# Editing an antibody Fv against the trigger factor PPIase domain

The target is the FKBP-type PPIase domain of trigger factor from Finegoldia magna: NDTVSINFKGFVDDKAFDGGEAEDYELVLGSHTFIPGFEEQIVGHNAGDEFDVNVKFPEDYHEDSLKGKDAKFECKINSIKEKVLP

The starting Fv, with its heavy chain (HC) and light chain (LC) each numbered sequentially: VH: QVQLQQSGPGLVKPSQTLSLTCGISGDSVSRRYMAWNWLRQSPSRGLEWLGRTYYSSSWHNDYAVSMKSRITINPDTSRNQFSLQLNSVTPEDTAVYYCARSPSDLLFPRSVNFDVWGRGTLVTVSS VL: QSVLTQPPSASGTPGQRVTISCSGSSSNIRANEVNWYQQVPGKPPKLLIYYSKSRASGVSDRFSGSKSGTSASLAISGLQSEDEADYYCEAFDQSLDGHVFGGGTKLTVL

Folding the sequences together gives this model.
């Protein structure tokens, strides 16, 4: 329900991979559009926290170099915005 | 090889609906982690992304904010194609329209790209 | 006006290295990767560079891309006459919730 502003940088086999980093990315928690396990590992963190997220790319992912690979994302939460209701 | 083949009329009168179709060979409109896009190009506004359709557990559409009130993009799995409908056109909608394939960005900050393009269809909006 | 800013033209002689800049903002290039497209007159754009620095399949290693802060750059080394084309940068913009393009750079090979 909340929107999280997050920085992240992804690694496969301890090497950063193209397309795996972002700064000030706005992630809406509960959207379920991200790779399984990613959103769940953000829950419970506060603004300013730095932590790792560990996930596995789907075997049928569109990028051949990432299919089925384990990935680690170094993450930092910049801010958390509650969903605004009228 | 994936190829996109566009069809549709090149002349549309103001206030009417612009309709185009994009056929797909060598891939499936319902392929996971792929999205099917419409874009356009004009001298005055350059290249513009209009929207996309893709399948992820169900069908989804994303439309450019500026186009949301007038645009519909529909897949047709039986014919392996997807369409563009743009309502209430004006001469400012005159452009070359392209269909294009992109990854469906499920993970990262929409670091998608348009890796296969149709040839383009000039659509002129004129009385 | 284009959301991403590119010089309207660039030029070089065969064998030279040329660069084409692309300037954006925190809502697009800083937050998201940059793609580059080549367009020969009368034809659709063709993907050259994705994820800011990865070359698309079949694209010569004479083409390279980079990104820093809110800016990106396309470099073409060993310039050849067939490189004469329009070049566009592109990125997703979070504030507009959509893809945005530069205005294009017309490259002339002298």
């Amino acid at each position: 329900n909340d929107t999280v502003s997050i920085n992240f940088k992804g690694f496969v086999d301890d090497k950063a991979f193209d397309g795996g980093e972002a700064e000030d990315y706005e992630l809406v928690l509960g959207s379920h559009t991200f790779i399984p396990g990613f959103e769940e590992q953000i829950v419970g963190h506060n603004a300013g926290d730095e932590f790792d997220v560990n996930v596995k790319f789907p075997e049928d992912y569109h990028e051949d170099s990432l299919k089925g690979k384990d990935a680690k994302f170094e993450c930092k939460i910049n801010s958390i915005k509650e969903k605004v209701l009228p | 090889q994936v190829q996109l083949q566009q069809s549709g009329p090149g002349l549309v009168k103001p206030s009417q609906t612009l309709s185009l179709t994009c056929g797909i060979s060598g891939d499936s409109v319902s392929r996971r982690y792929m999205a099917w896009n419409w874009l356009r190009q004009s001298p005055s506004r350059g290249l513009e992304w209009l929207g996309r359709t893709y399948y992820s557990s169900s069908w989804h559409n994303d439309y450019a904010v500026s186009m949301k009130s007038r645009i519909t993009i529909n897949p047709d799995t039986s014919r392996n194609q997807f369409s563009l409908q743009l309502n209430s056109v004006t001469p400012e909608d005159t452009a070359v329209y392209y269909c294009a394939r992109s990854p469906s960005d499920l993970l990262f900050p929409r670091s998608v790209n348009f890796d296969v393009w149709g040839r383009g269809t000039l659509v002129t909006v004129s009385s | 006006q284009s959301v991403l800013t590119q010089p309207p033209s660039a030029s070089g002689t065969p064998g030279q290295r040329v660069t084409i800049s692309c300037s954006g903002s925190s809502s697009n290039i800083r937050a998201n990767e940059v793609n580059w497209y080549q367009q020969v007159p009368g034809k659709p754009p063709k993907l050259l560079i994705y994820y800011s620095k990865s070359r698309a399949s079949g694209v010569s290693d004479r083409f390279s891309g980079s990104k820093s802060g809110t800016s990106a750059s396309l470099a073409i080394s060993g310039l050849q006459s067939e490189d004469e084309a329009d070049y566009y940068c592109e990125a997703f913009d979070q504030s507009l919730d959509g893809h945005v393009f530069g205005g294009g750079t017309k490259l002339t090979v002298l």

All structures here are generated by a model, and all binding effects are predicted from them rather than measured.

## Mutant 1: HC S to L at position 104; LC R to K at position 30, A to S at 31, Y to K at 50

Together, these edits are predicted to make the binder superior to the starting design. HC S104 has no stable contact, whereas L104 makes a backbone hydrogen bond to target H62. LC K30 gives up the arginine's salt bridges with target E23 and D24, and LC positions 31 and 50 make little contact before or after.

The pose shifts, bringing HC L106 against target I35 and P58 while HC P109 leaves target F8. The new seating may outweigh the lost salt bridges, though no single edit can be credited. This mutant becomes the working design.

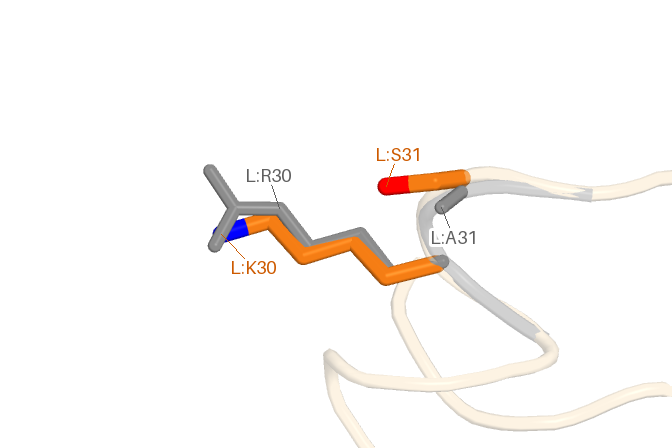
LC A to S at position 31 and R to K at 30, with the old binder laid onto the new pose, old side chains gray, new ones orange and no target residue (blue elsewhere) near enough to draw. In every panel, a dashed line is a polar contact in that particular model; a bond that most other predictions lack is treated as absent in the text.

## Mutant 2: HC Y to M at position 33, M to H at 34, P to T at 103, L to R at 106

For predicted binding, this combination is strongly detrimental. In the working design, HC Y33 lies against target P58, D60, Y61 and H62, HC P103 against H62, and HC L106 against I35, P58 and Y61. The mutant cannot be placed reliably, so its contacts are unknown. Removing a ring and putting a charge on a largely nonpolar patch are both plausible costs. The edits are dropped.

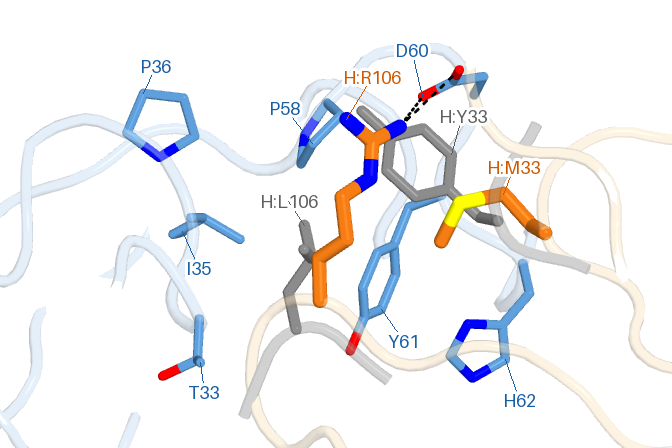
HC L to R at position 106 and Y to M at 33, with target I35, P58, D60, Y61 and H62.

## Mutant 3: HC P to R at position 109; LC K to R at position 30

The prediction for this pair is an improvement. HC R109 keeps the proline's contact with target T33 and adds a hydrogen bond to the backbone of E26. Where LC K30 has no lasting partner, the restored arginine forms a salt bridge with target D24. Arginine's reach and hydrogen-bond donors probably suit this acidic stretch.

The pose moves again: HC L106 trades packing against target I35, P58 and Y61 for F34 and F73, and HC L107 reaches target F8. Both edits enter the working design.

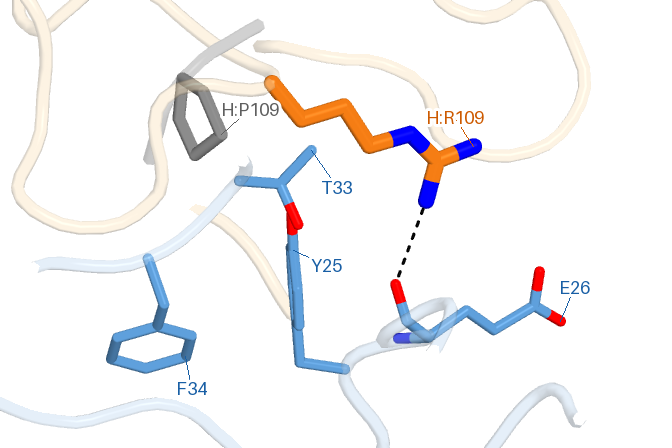
HC P to R at position 109, with target Y25, E26, T33 and F34.

## Mutant 4: HC R to Q at position 32, Y to K at 33, L to M at 107; LC Y to I at position 51

These edits are expected to leave the binder far inferior to the working design, which stays unchanged. Glutamine lacks the charge behind the salt bridge from HC R32 to target D60. The HC Y33 ring also goes, as does the LC Y51 ring that covers target D18 and G19, and HC L107 is replaced beside target F8, Y25 and F34. Without a trustworthy pose, these effects cannot be separated.

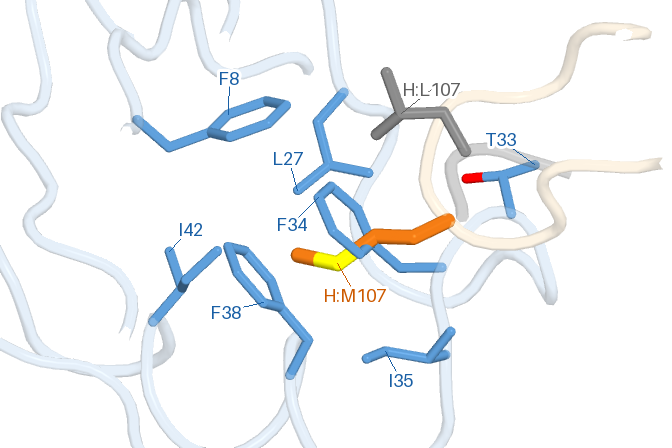
HC L to M at position 107, laid onto the earlier pose among target F8, L27, F34 and F38.

## Mutant 5: HC P to L at position 103, L to I at 106, R to K at 110

For modelled binding, this trio is detrimental. HC L103 meets target H62 just as proline does. HC I106 packs against target F34, I35, F57, P58 and Y61 but misses F8 and F73, which leucine reaches. HC K110 loses a glancing contact with target Y25.

Nearby, HC L107 exchanges target Y25 for F73, and HC R109 loses its bond to target E26. Isoleucine's branching near the backbone may seat the loop less well. None of the edits is kept.

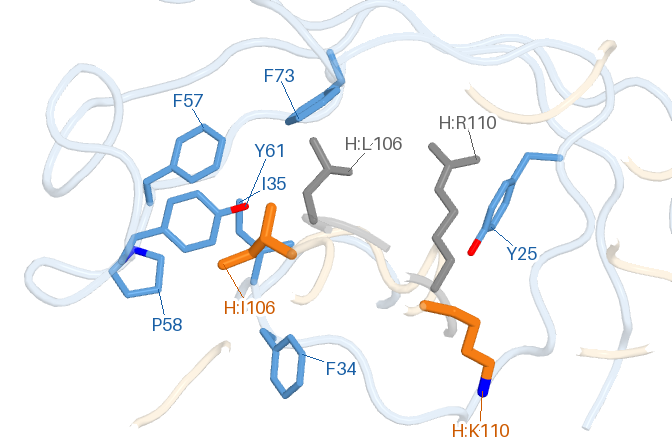
HC L to I at position 106 and R to K at 110, with target Y25, F34, I35, F57 and Y61.

## Mutant 6: HC R to F at position 31, L to H at 104; LC S to L at position 31

The computed result is a large setback. HC F31 gains packing against target D60, but HC H104 only grazes H62, without the earlier backbone bond. LC S31 hydrogen-bonds to the backbone of target E23 and D24 in the working design, which a leucine side chain cannot do.

In the shifted pose, HC D105 gains bonds to target Y61 and H62, while HC L106 leaves target F73 and HC L107 leaves Y25. The gains apparently fail to cover the losses, and the working design stands.

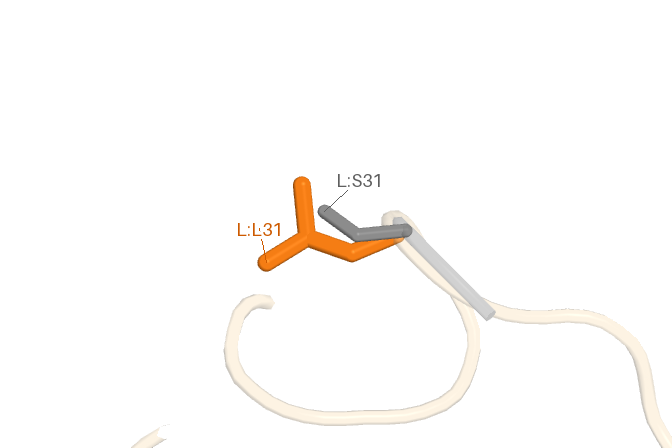
LC S to L at position 31, with the old binder laid onto the new pose and no target residue within drawing range.

## Mutant 7: HC F to R at position 108, R to E at 109

In predicted binding, this pair makes the binder inferior to the working design. HC F108 rests on target T33, F34 and I35 and pairs its backbone with T33. Arginine instead lies against target Y25 and bonds to the backbone of G19 and E21. HC E109 still meets target T33 but loses the bond to E26, and its negative charge may be unwelcome near that acidic stretch. Neither edit is retained.

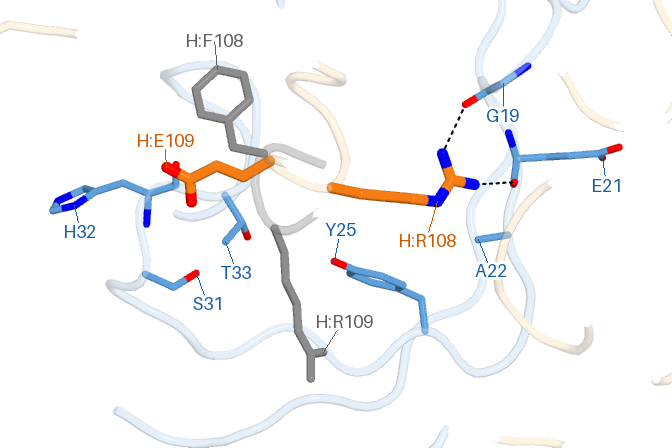
HC F to R at position 108 and R to E at 109, with target G19, E21, Y25 and T33.

## Mutant 8: HC R to Y at position 31, R to L at 32, Y to I at 33, L to A at 104

This set is predicted to be highly detrimental to binding and is discarded. It removes the HC R32 charge that pairs with target D60 and the HC Y33 ring that spans P58, D60 and Y61. It also alters HC R31 and L104, both beside target H62. No dependable pose emerges, so a weakened hold on this target loop is only a likely explanation.

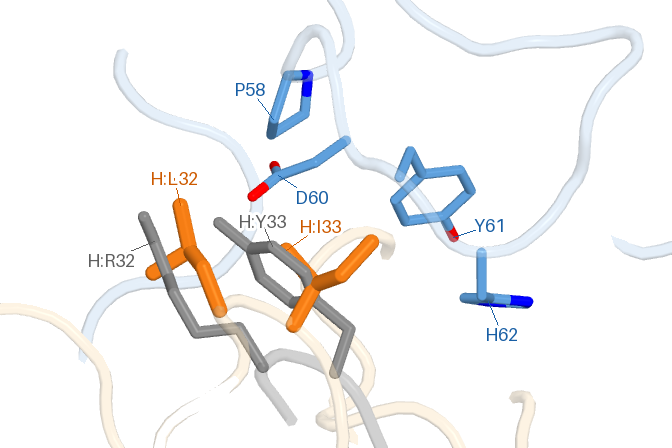
HC Y to I at position 33 and R to L at 32, with target P58, D60, Y61 and H62.

## Mutant 9: HC L to E at position 106; LC Y to W at position 51

The forecast here is a major setback. HC L106 sits among target F8, F34 and F73, whereas glutamate only brushes T33 and F34, and the neighboring HC L107 and F108 lose packing too. LC W51 keeps the tyrosine's contacts with target D18 and G19 and adds E63. That makes the cost of burying a charge among aromatic rings the likelier cause. Both edits are left behind.

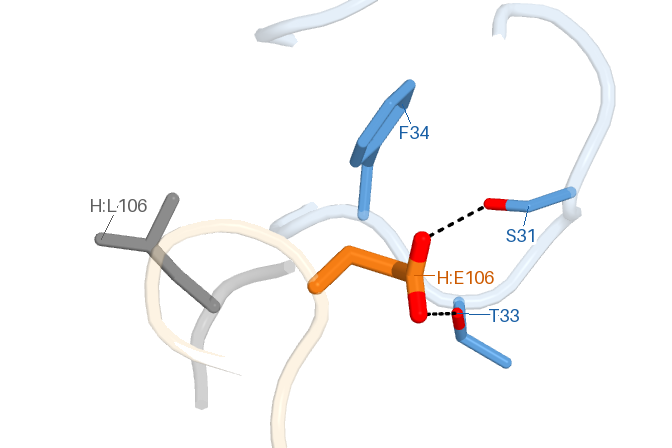
HC L to E at position 106, with the old binder laid onto the new pose beside target S31, T33 and F34.

## Mutant 10: HC Y to Q at position 33, L to I at 107, R to M at 109

As modelled, these edits make the binder far inferior to the working design. HC Q33 hydrogen-bonds to target D60 and the H62 backbone but loses the ring's packing against P58. HC I107 meets target F38 and F73 in place of F8, Y25 and F34. HC M109 still touches target T33 but has no side-chain donor for E26. The new polar contacts seem a poor exchange, and the edits are rejected.

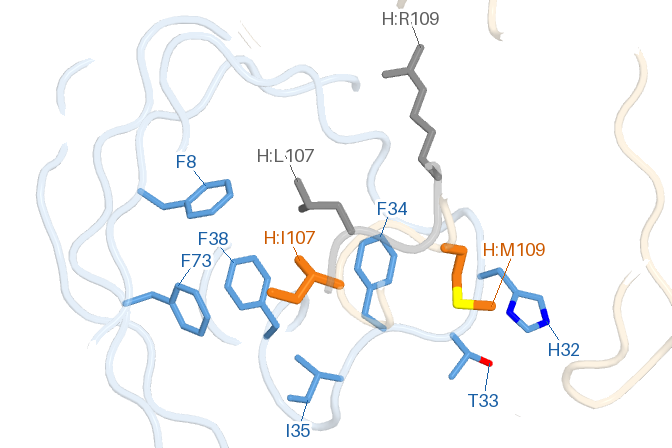
HC L to I at position 107 and R to M at 109, with target F8, T33, F34, F38 and F73.

## Mutant 11: HC R to V at position 31; LC S to T at position 31

For computed binding, this pair is detrimental. HC V31 loses only a faint contact with target H62. LC T31 retains a hydroxyl yet fails to reproduce serine's bonds to the backbone of target E23 and D24, perhaps because its extra methyl group gets in the way. The bond from HC R109 to target E26 also disappears. The working design is unchanged.

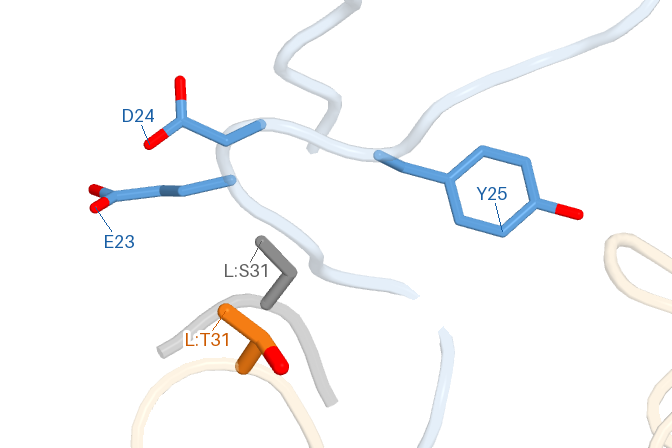
LC S to T at position 31, with target E23, D24 and Y25.

## Mutant 12: HC R to P at position 109; LC S to A at position 31

Returning to these starting residues is a predicted setback. HC P109 keeps contact with target T33 without bonding to E26, and LC A31 skims target Y25 instead of bonding to E23 and D24. The pose shifts, taking HC L106 off target F34 and F73 and HC L107 off F8. The lost hydrogen bonds may therefore help position the nonpolar residues. Arginine and serine stay.

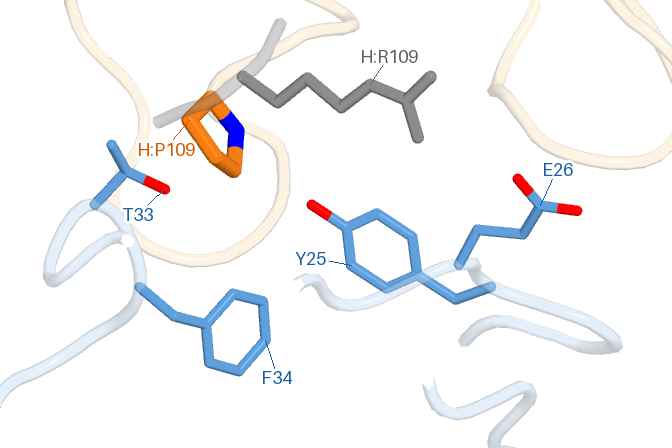
HC R to P at position 109, with target Y25, E26, T33 and F34.

## Mutant 13: HC D to P at position 105, R to Y at 110; LC Y to R at position 51, K to D at 53

Binding is expected to be far inferior to that of the working design, so these edits go no further. HC D105 and R110 touch the target only lightly, although proline could distort their loop. LC Y51 covers target D18 and G19, and LC K53 forms a salt bridge with D18 that aspartate could turn into repulsion. The mutant's pose is too uncertain to confirm either idea.

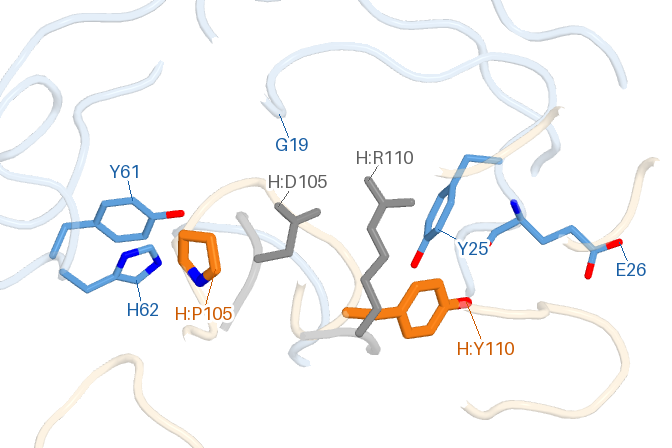
HC R to Y at position 110 and D to P at 105, laid onto the earlier pose with target G19, Y25, E26, Y61 and H62.

## Mutant 14: HC Y to L at position 33; LC R to A at position 30

In the predictions, this pair is severely detrimental to binding. HC Y33 spans target P58, D60 and Y61, but leucine reaches only Y61, suggesting that nonpolar bulk cannot replace a broad ring. LC A30 loses the salt bridge with target D24, and HC L106 and L107 slip off target F73 and Y25, respectively. Either edit could be responsible, and neither is adopted.

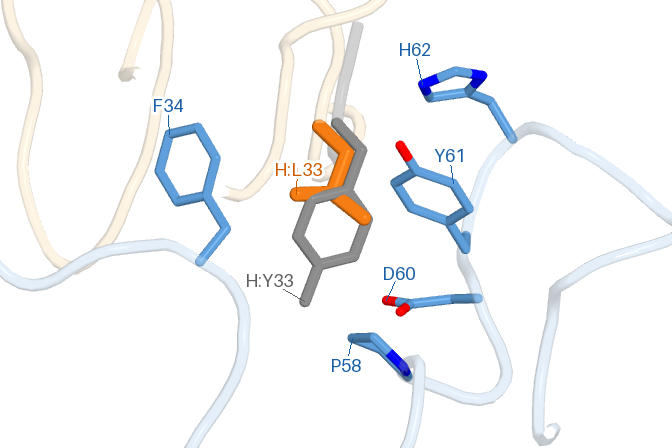
HC Y to L at position 33, with target P58, D60, Y61 and H62.

## Mutant 15: HC H to K at position 60, L to T at 106; LC S to G at position 54

The modelled outcome is a large setback, with no reliable pose to explain it. HC H60 has no regular target partner. At HC 106, threonine is probably too small and polar to replace leucine among target F8, F34 and F73. Glycine removes the LC S54 hydroxyl, and presumably the hydrogen bond to target D18. The working design stays as it is.

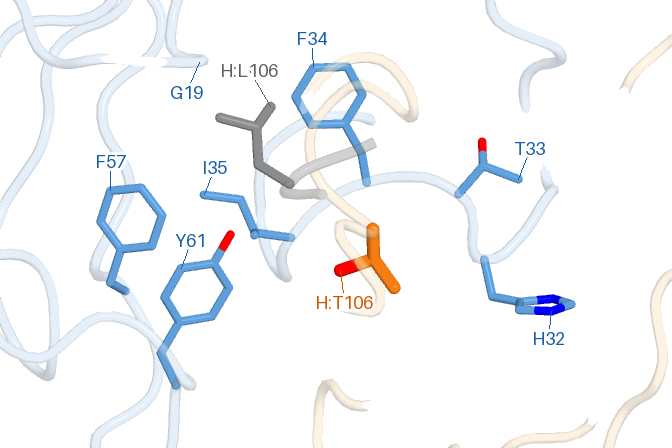
HC L to T at position 106, laid onto the earlier pose with target F34, I35, F57 and Y61.

## Mutant 16: HC Y to M at position 33, R to H at 109, R to I at 110; LC Y to R at position 51

These edits are computed to make the binder far inferior to the working design and are set aside. They take the HC Y33 ring from target P58, D60 and Y61, and the LC Y51 ring from D18 and G19. HC H109 may also be too short to reach the backbone of target E26, while HC R110 has little contact to lose. No convincing placement is found, so these reasons remain tentative.

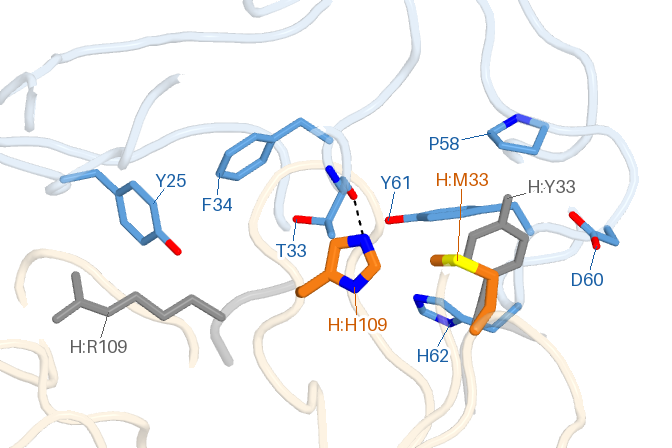
HC Y to M at position 33 and R to H at 109, with target Y25, T33, P58, D60 and Y61.

## Mutant 17: HC R to K at position 32, L to F at 106, L to F at 107

For predicted binding, this trio is beneficial. HC K32 preserves the salt bridge with target D60. HC F106 keeps its backbone bonds to target I35 and Y61 and its packing against F8 and F73, and it gives up F34 while adding packing against I35, F57 and Y61. HC F107 retains target F8, Y25 and F34, extends to L27 and F38, and gains a backbone bond to T33.

The larger rings probably fill this aromatic pocket more completely than leucines do, although no edit is tested alone. All three join the working design.

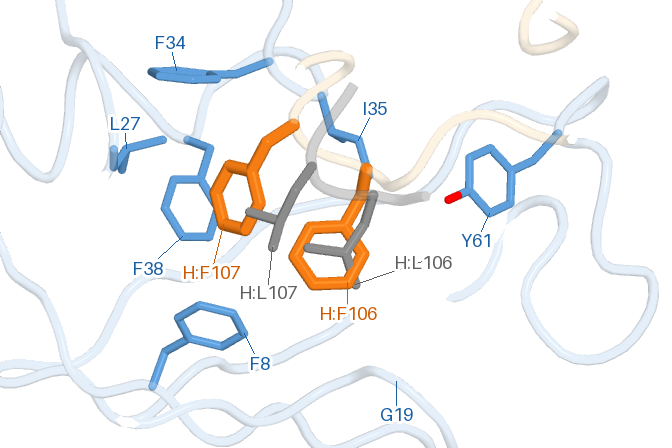
HC L to F at positions 106 and 107, with target F8, L27, F34, I35, F38 and Y61.

## Mutant 18: HC Y to T at position 33, F to Y at 106

The prediction for this pair is a large setback. Threonine is unlikely to cover target P58, D60, Y61 and H62 as HC Y33 does. Tyrosine at HC 106 would bring a hydroxyl among target F8, I35, F57 and F73, where it may find no partner. The mutant has no credible pose to distinguish these possibilities, and both edits are dropped.

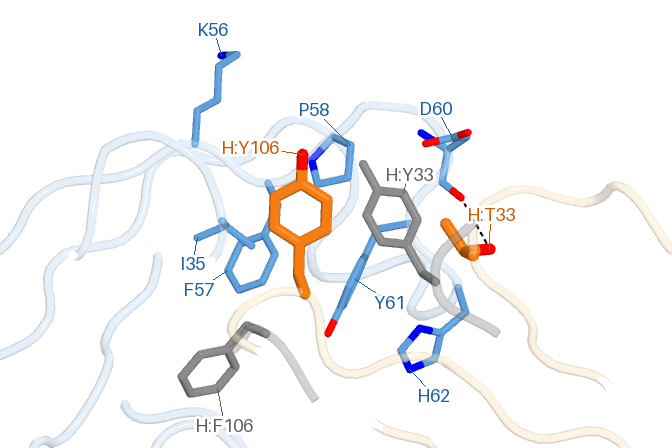
HC F to Y at position 106 and Y to T at 33, with target I35, F57, P58, D60 and Y61.

## The resulting design

Mutant 17 is the best overall and is predicted to bind far better than the start, with moderate confidence in its modelled interface. It carries HC K32, L104, F106, F107 and R109, along with LC S31 and K50.

Its sequence: VH: QVQLQQSGPGLVKPSQTLSLTCGISGDSVSRKYMAWNWLRQSPSRGLEWLGRTYYSSSWHNDYAVSMKSRITINPDTSRNQFSLQLNSVTPEDTAVYYCARSPLDFFFRRSVNFDVWGRGTLVTVSS VL: QSVLTQPPSASGTPGQRVTISCSGSSSNIRSNEVNWYQQVPGKPPKLLIKYSKSRASGVSDRFSGSKSGTSASLAISGLQSEDEADYYCEAFDQSLDGHVFGGGTKLTVL

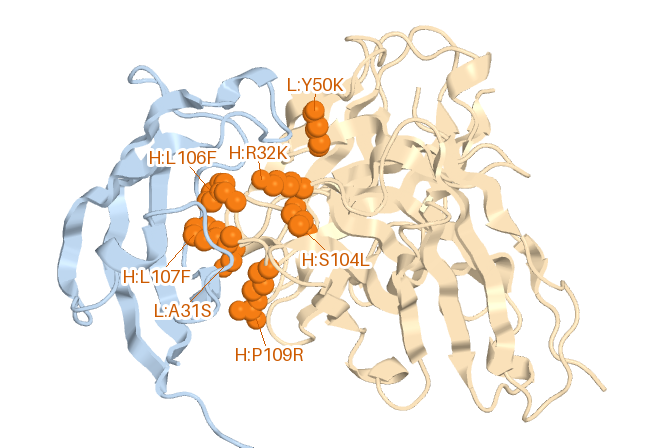
The whole final complex, with the target pale blue, the binder pale orange and side chains that differ from the start as orange spheres.

## What this target wants from a binder

The predictions favor large nonpolar side chains at HC 106 and 107, with phenylalanines the best of those tried, in the pocket lined by target F8, F34, I35, F38, F57 and F73. Beside them, they favor HC F108 against target T33 and F34.

Around the pocket, they favor the HC Y33 ring against the target loop from P58 to H62, and a positive residue at HC 32 for target D60. Target E23 to E26 is best served by hydrogen-bond donors and positive charge, supplied by HC R109 and LC R30, S31 and Q94. LC Y51 packs against target D18 and G19, while LC S54 bonds to D18.

The predictions disfavor charged, polar or beta-branched residues at HC 106, a bulkier or nonpolar residue at LC 31, and the loss of arginine at HC 109. Every mutant that replaces HC Y33 is predicted to bind far worse. Because all edits come in groups, each of these preferences is an inference from recurring patterns.